Substitutions in a minibinder against an Actinomycetes TfoX domain-containing protein

Target, the TfoX domain-containing protein (possibly one domain of it): MAFDAELAERVRDVLGPRAGLAEKRMFSGLAFLLDGNMVCAVMSRGLMLRVGPDAYPTAIIQDGVSPFEMRGRAMNGWVLVDPAAVAGTDALIDWLDQGVRFAGGLPPGGTAKKKASRRTARGAAS

Starting binder, 72 residues: PKFKNAEELAYRVFHMIIAMMDRGMSDKSIRAAIRRFLRKNGGPELRREFEENIDFLIRQARQFLEEERARQ

Backbone model:
Amino acid sequence: MAFDAELAERVRDVLGPRAGLAEKRMFSGLAFLLDGNMVCAVMSRGLMLRVGPDAYPTAIIQDGVSPFEMRGRAMNGWVLVDPAAVAGTDALIDWLDQGVRFAGGLPPGGTAKKKASRRTARGAAS
Amino acid sequence: PKFKNAEELAYRVFHMIIAMMDRGMSDKSIRAAIRRFLRKNGGPELRREFEENIDFLIRQARQFLEEERARQ
Repeated sequence: MAFDAELAERVRDVLGPRAGLAEKRMFSGLAFLLDGNMVCAVMSRGLMLRVGPDAYPTAIIQDGVSPFEMRGRAMNGWVLVDPAAVAGTDALIDWLDQGVRFAGGLPPGGTAKKKASRRTARGAAS
Repeated sequence: PKFKNAEELAYRVFHMIIAMMDRGMSDKSIRAAIRRFLRKNGGPELRREFEENIDFLIRQARQFLEEERARQ
């Protein structure tokens, strides 16, 4: 594995056990999902974390936190948290809690499907 | 042409997916384009990891773009 295995274990310990939690290997990173929606991914450069657009302005001003930008496109709601910024257990818990809160508010699996909409997803038209 | 690590590959692939979605390409066409890119730029191990994750990456990218549009 090319991701930080020690950080991955720490993330696993903080997030689990939790209903709907799953892990997925992703390009030598380890993603953590809640009901099919990404919470975070442990990568070689640190913790990629989905805080969502409401928390994003506060998150990106913290030391050791960078926006995710891809060729001039800001990934609003996504941050990269340096390993040093989550070296302490309390800091890791606080960051992961933001990701859990955001992902926990999303429809299961991102509601991309129309065929079998039988949950409380409200069936919003795409 | 080689990527330094799979993380760089994931960055490139996700960016390519977003760009192709912005151009209105279908998921089928996007998958084909990414597979072609990886044949040229990745080894067998990376291609296998990609195949396990391509549909997930596409889903995350579409969700991201849907969220962007809802705020515009």

The binder began with helices 1 and 3 against the target. The site offered nonpolar side chains, including Phe27, Met38, Met70 and Met75, alongside the basic Lys24, Arg45, Arg50, Arg71 and Arg73. All structures and outcomes here were computed, not measured, and real binding may differ. Each trial started from the best design so far, called the parent.

Trial 1 was E7S+H15Q+E49L. Binder Glu7 had touched target Met43, Ser44 and Arg45, His15 target Met70 and Arg71, and Glu49 target Phe27 and Ser28. In summary, a predicted setback. The binder could not be placed reliably, perhaps because two acids were removed opposite a basic surface.

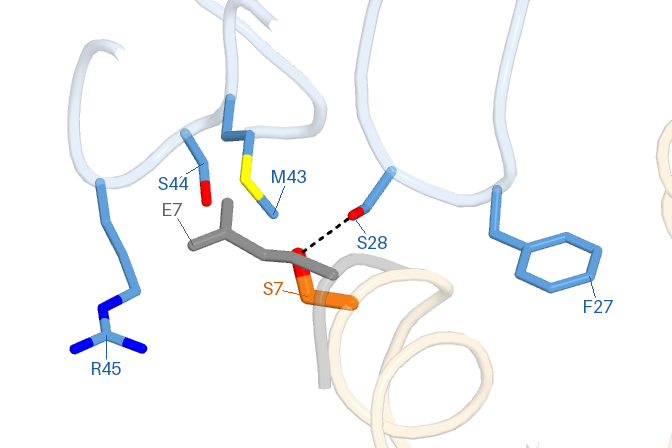
E7S near target Ser44 and Arg45, with the old side chain gray, the new one orange and target residues blue. Throughout, dashed lines are the polar contacts of just the one model drawn; the discussion ignores those that don't recur across predictions.

Trial 2 was H15Y+F64M. Binder His15 had rested on target Met70 and Arg71, and Phe64 on target Met75. Against the target, this made for an essentially unchanged binder in the prediction, and the parent stayed. Both replacements kept those partners and the methionine added target Trp78, suggesting some tolerance for other bulky side chains.

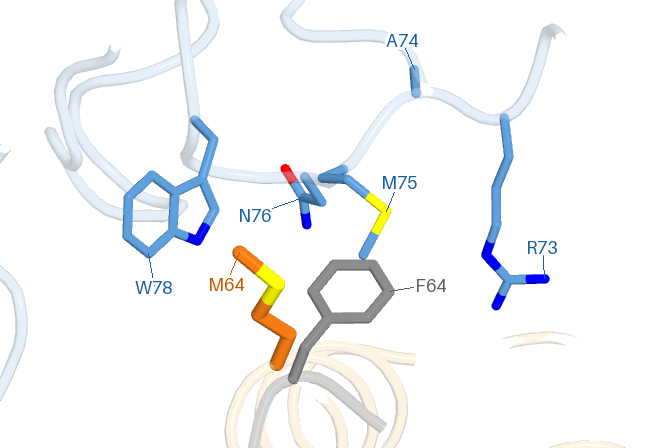
F64M beside target Met75 and Trp78.

Trial 3 was Y11W+E49T+E68W. Binder Tyr11 had touched target Phe68, Glu49 target Phe27 and Ser28, and Glu68 had paired with target Arg73. This binder was predicted to underperform the parent. No dependable arrangement emerged, so crowding by the tryptophans remained a guess.

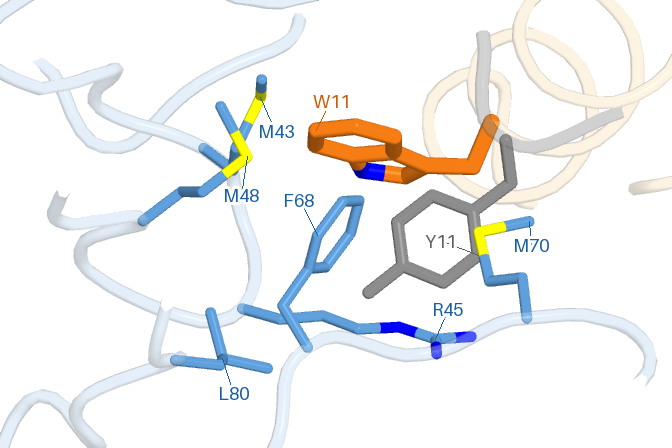
Y11W among target Met43, Phe68 and Met70.

Trial 4 was E49K+F64L. Binder Glu49 had lain against target Phe27 and hydrogen-bonded to the Ser28 backbone, while Phe64 covered target Met75. I'd call the pair a loser for predicted binding. Its placement was uncertain, and either the charge reversal or the lost ring could have been responsible.

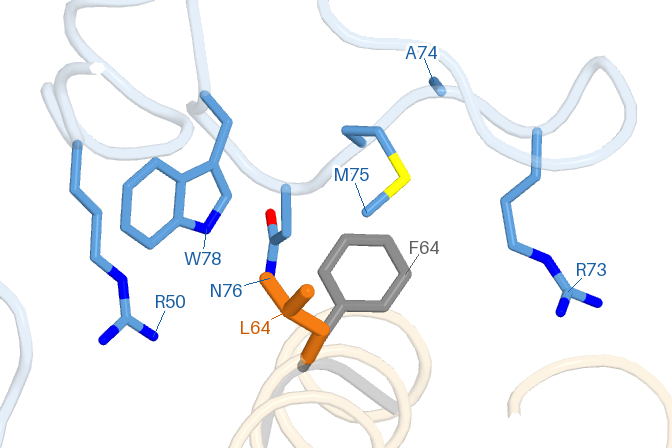
F64L near target Met75 and Trp78.

Trial 5 was Q60F+E67D. Binder Gln60 had only grazed target Gly36, Met38 and Arg50, and Glu67 had formed a salt bridge with that arginine. The variant showed a computed gain in affinity and became the parent. Phe60 nestled among target Met38, Met48, Met75 and Trp78. Asp67 kept the bridge, met target Pro53 and Phe102, and hydrogen-bonded to target Trp78 and, through its own backbone, Asn76. The ring probably filled an underused hydrophobic patch while the shorter acid fitted more closely, though their shares were not separated.

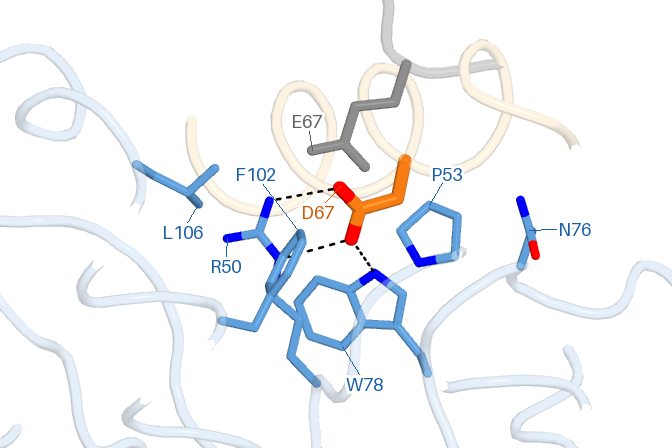
E67D with target Arg50, Pro53, Trp78 and Phe102.

Trial 6 was F60L+F64R. Binder Phe60 had occupied that methionine-rich patch, and Phe64 had leaned on target Arg73 and Met75. The computed result was a setback. No clear binding mode appeared. Leucine may have underfilled the patch, and arginine brought positive charge toward a basic region.

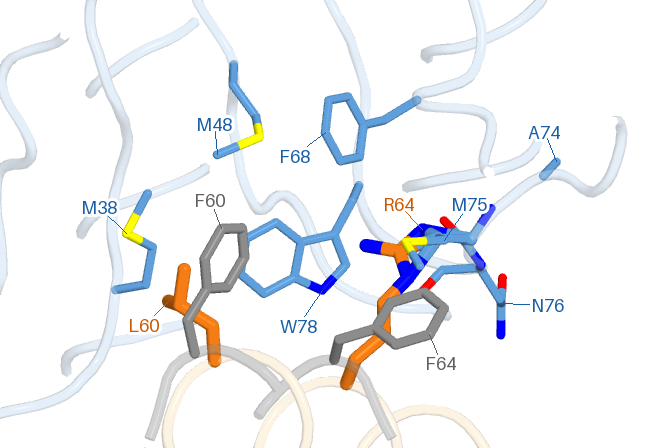
F60L+F64R near target Met38, Met48, Met75 and Trp78.

Trial 7 was E7D+F60R. In this parent, binder Glu7 had hydrogen-bonded to target Ser28, while Phe60 sat among the target methionines. These substitutions made for a far worse predicted binder. There was no trustworthy complex to inspect, but burying a charge in a nonpolar patch was a likely cost.

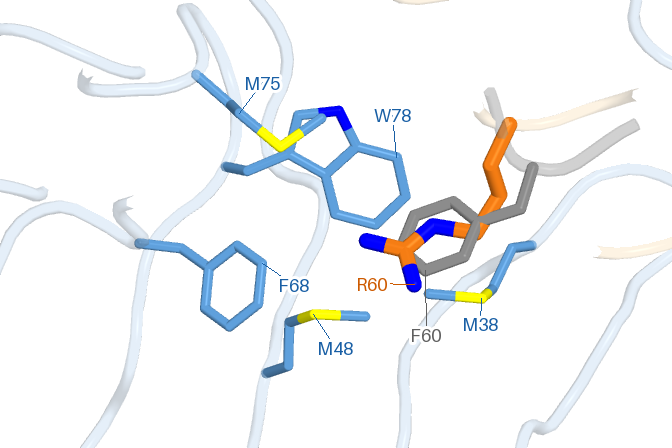
F60R among target Met38, Met48 and Trp78.

Trial 8 was A10S+Q63F. Binder Ala10 had touched target Phe27, and Gln63 had hydrogen-bonded to target Arg50 and the backbones of Gly36 and Met38. The modelled binder fell short of the parent and had no reliable position. Phenylalanine cannot make those side-chain hydrogen bonds, and serine may have suited the target's ring poorly.

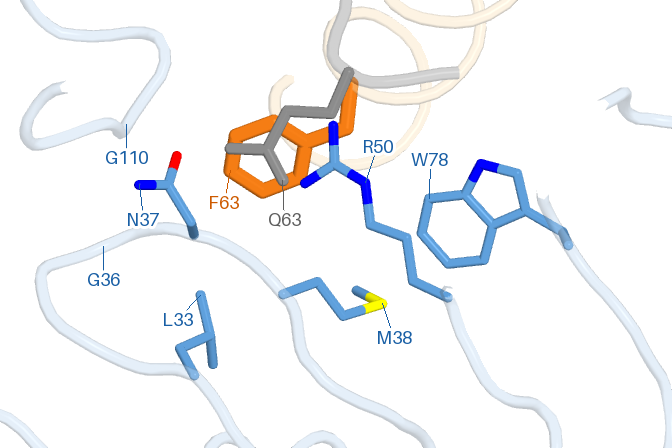
Q63F beside target Gly36, Met38 and Arg50.

Trial 9 was A10G+D67M+A70D. Binder Ala10 had met target Phe27, Asp67 had bonded to target Arg50 and Trp78, and Ala70 had brushed target Pro53. I'd call this a loser for expected binding. The geometry was unresolved. Glycine could have loosened the helix, and methionine could not preserve the salt bridge.

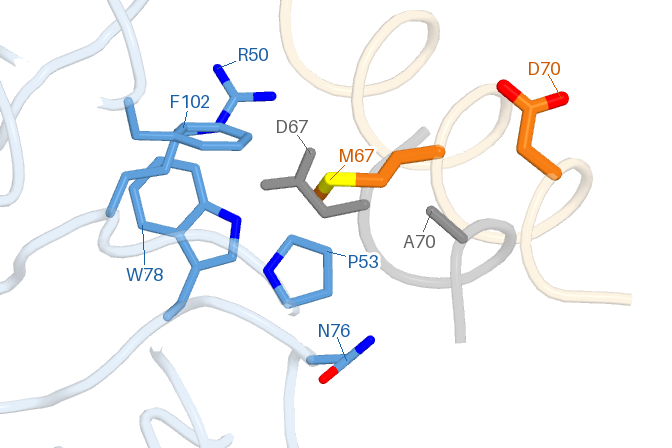
D67M+A70D near target Arg50, Pro53 and Trp78.

Trial 10 was D67N+Q72N. Binder Asp67 had paired with target Arg50, whereas the terminal Gln72 had no lasting partner. The variant showed a predicted loss in affinity, with no convincing placement. Since asparagine nearly matches aspartate in shape, the missing charge at position 67 was the likeliest cause.

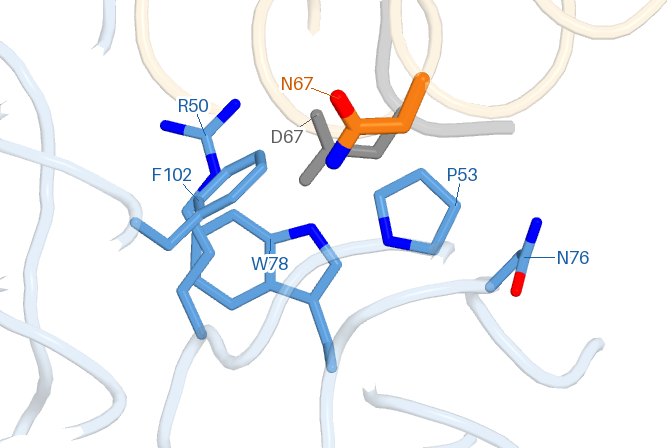
D67N with target Arg50 and Trp78.

Trial 11 was F50Y+N53D+E66S. Binder Phe50 and Asn53 had flanked target Phe27, with Asn53 hydrogen-bonding to target Lys24, and Glu66 had no regular contact. In summary, a modelled setback. Tyr50 and Asp53 still met the ring, but the lysine bond disappeared and binder Glu49 lost hold of target Phe27. Added polarity may have disturbed this cluster.

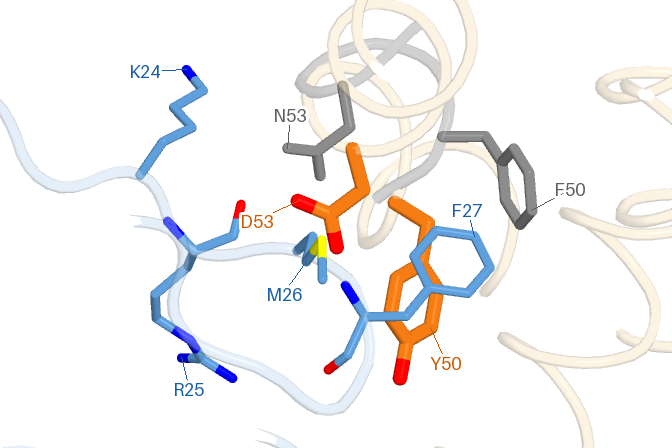
F50Y+N53D near target Lys24 and Phe27.

Trial 12 was F50L+E66D+E68Y. Binder Phe50 had touched target Phe27, Glu66 had been free, and Glu68 had bridged to target Arg73. Against the target, this made for a worse computed binder. Leu50 kept its partner, but Tyr68 only skimmed target Asn76, so a salt bridge was apparently given up for little return.

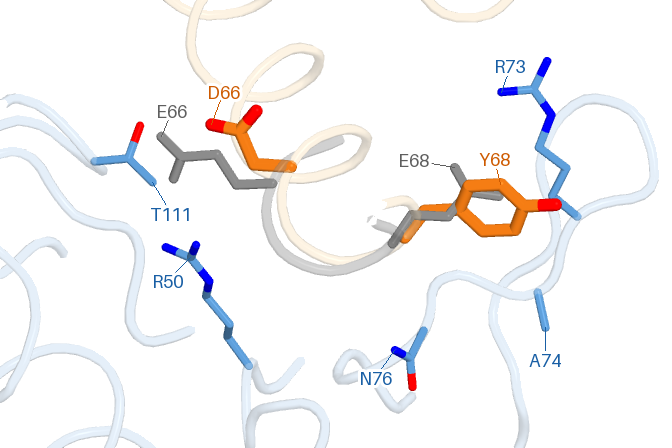
E66D+E68Y near target Arg50, Arg73 and Asn76.

Trial 13 was F14V+H15L+E68N. Binder Phe14, His15 and Glu68 had engaged target Met70, Arg71 and Arg73, respectively. This design was predicted to outbind the parent and replaced it. Val14 retained the methionine, Leu15 spanned all three residues, and Asn68 lay against target Met75 and hydrogen-bonded to the Asn76 backbone. Binder Glu8 and Tyr11 also gained bonds to target Arg71 and Arg45, respectively. Smaller side chains may have let the helices settle closer to the target loop.

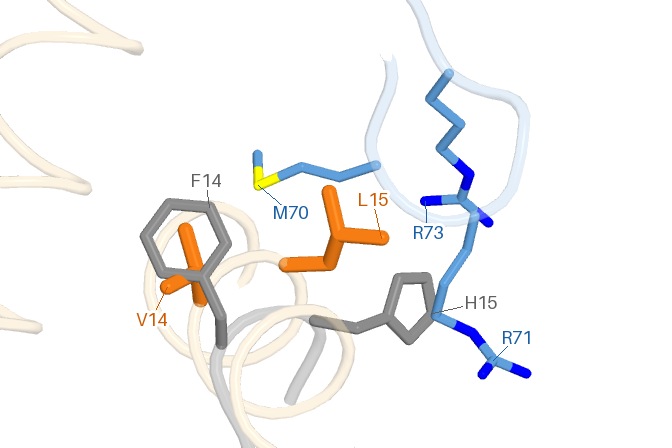
F14V+H15L against target Met70, Arg71 and Arg73.

Trial 14 was E49D+D67Y. Binder Glu49 had touched target Phe27, and Asp67 had bonded to target Arg50 and Trp78. I'd call it a heavy loser for predicted binding. Asp49 kept its contact. Tyr67 spread over target Gly52, Pro53, Gly77, Trp78 and Phe102 but made neither bond, suggesting that extra packing could not replace them.

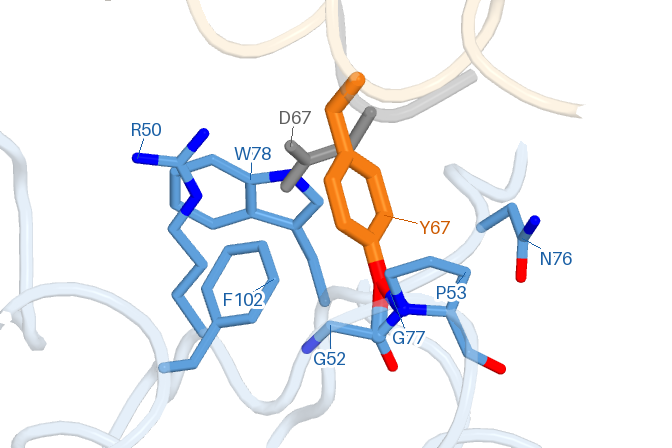
D67Y among target Arg50, Pro53, Trp78 and Phe102.

Trial 15 was A6K+N53L. Binder Ala6 and Asn53 had both touched target Phe27, the latter also meeting target Met26 and Lys24. The variant showed about the same computed affinity and was not kept. Both new residues reached the ring, and the lost hydrogen bond to target Lys24 seemed dispensable here.

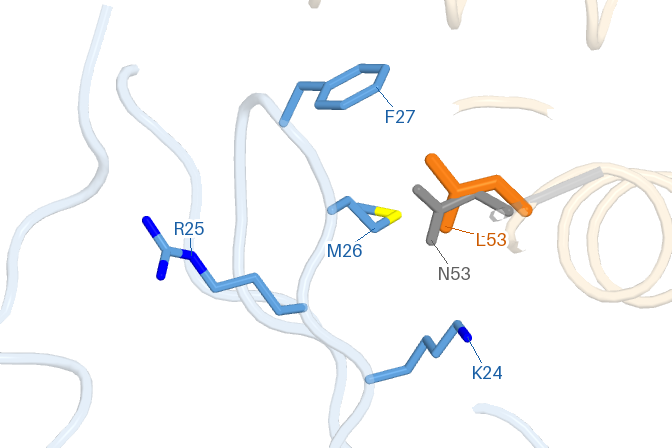
N53L beside target Lys24, Met26 and Phe27.

Trial 16 was L15Y+N68E. Binder Leu15 had spanned target Met70, Arg71 and Arg73, and Asn68 had held target Met75 and Asn76. The prediction amounted to a setback. Tyr15 missed target Met70, and Glu68 made only glancing contacts. Binder Asp22 gained a salt bridge as Glu8 lost one, so a looser fit along the loop seemed the better explanation.

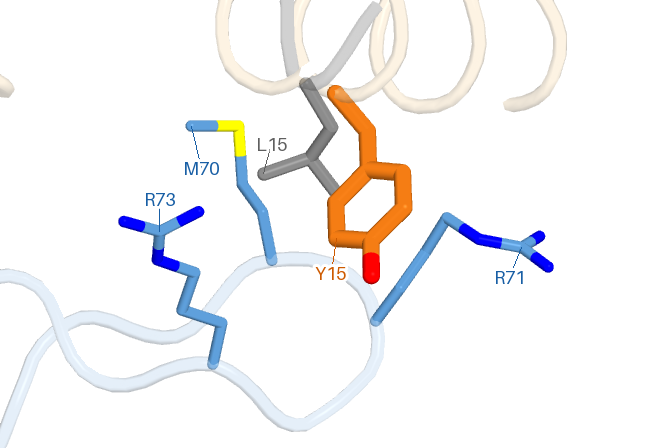
L15Y near target Met70, Arg71 and Arg73.

Trial 17 was R12E+N68L. Binder Arg12 had pressed against the like-charged target Arg71, while Asn68 held target Met75 and Asn76. The pair made for a better predicted binder and was carried forward. Glu12 formed a salt bridge with that arginine, Leu68 kept the methionine contact without a hydrogen bond, and binder Glu66 paired with target Arg50. Turning repulsion into attraction plausibly helped, although neither substitution was tested alone.

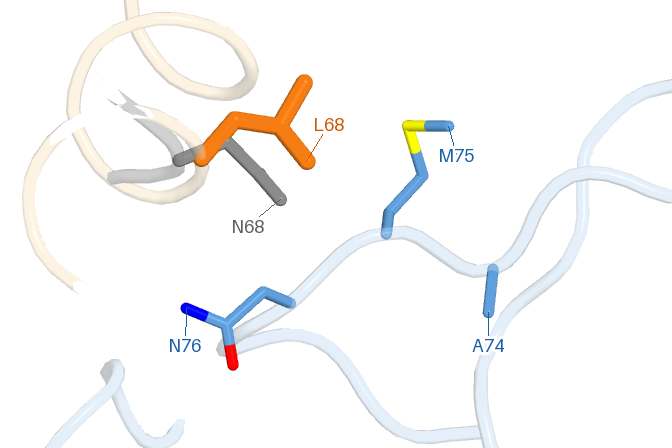
N68L beside target Met75 and Asn76.

Trial 18 was A10L+R71A. Binder Ala10 had rested on target Phe27, and the binder's own Arg71 had scarcely reached target Asn76. This binder was expected to outbind the parent and took its place. Leu10 stayed on the ring, perhaps covering more of it. Ala71 tucked against target Pro53 and Asn76, and shedding a positive charge may also have helped.

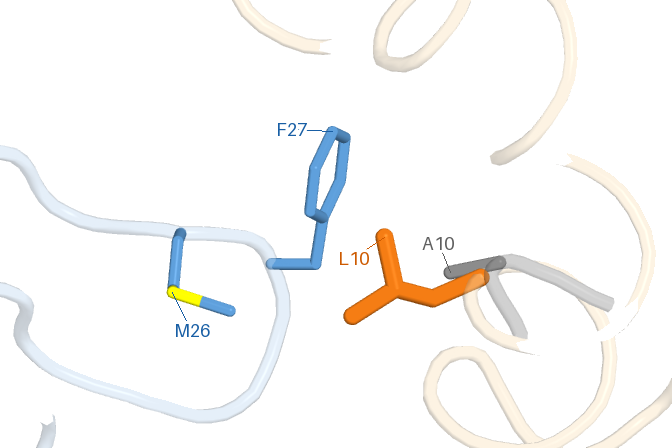
A10L near target Met26 and Phe27.

Trial 19 was Y11F+F64H+L68M. Binder Tyr11 had hydrogen-bonded to target Arg45, Phe64 had contacted target Phe68, Met70, Met75 and Trp78, and Leu68 target Met75 and Asn76. I'd call this a loser for modelled binding. Phe11 lost the hydrogen bond. His64 gained one to target Trp78 but left Phe68 and Met70, and binder Met68 kept only target Asn76. Thinner hydrophobic packing probably contributed.

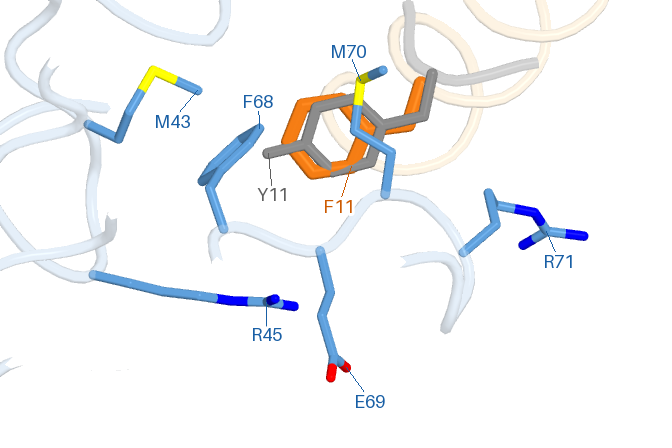
Y11F among target Met43, Arg45, Phe68 and Met70.

The best design came from trial 18 and was predicted to bind far better than the start. It carried A10L+R12E+F14V+H15L+Q60F+E67D+E68L+R71A.

Final binder: PKFKNAEELLYEVVLMIIAMMDRGMSDKSIRAAIRRFLRKNGGPELRREFEENIDFLIRFARQFLEDLRAAQ

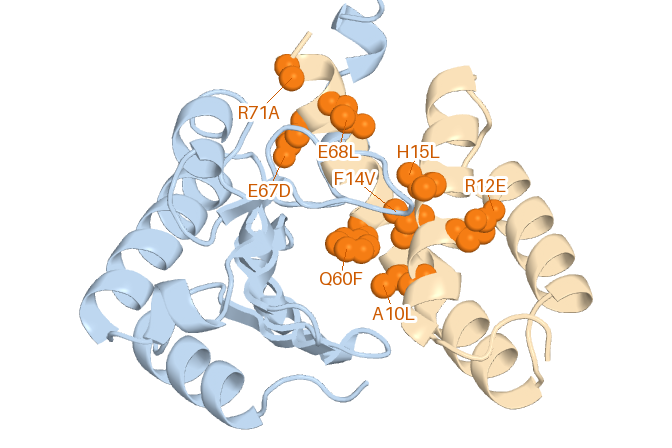
The whole final complex, with the target pale blue, the binder pale orange and side chains that differ from the start as orange spheres.

The predictions favored a hydrophobic center bordered by acids, though substitutions always came in groups, so individual preferences remained inferences. On binder helix 3, that meant phenylalanines at 60 and 64 against the target's methionines, Gln63 bonding to target backbone, and a short acid at 67 for target Arg50 and Trp78. Leucine or asparagine suited position 68, and alanine 71. On helix 1, they favored Leu10 joining binder Phe50 and Leu57 around target Phe27, Tyr11 with its hydroxyl, acids at 7 and 12 facing target Arg45 and Arg71, and aliphatic side chains at 14 and 15.

They disfavored arginine at binder positions 60 or 64, a smaller side chain at 60, and loss of the acid at 67 or the amide at 63. Every variant that replaced binder Glu49 was also predicted to bind worse, although its contacts did not establish why.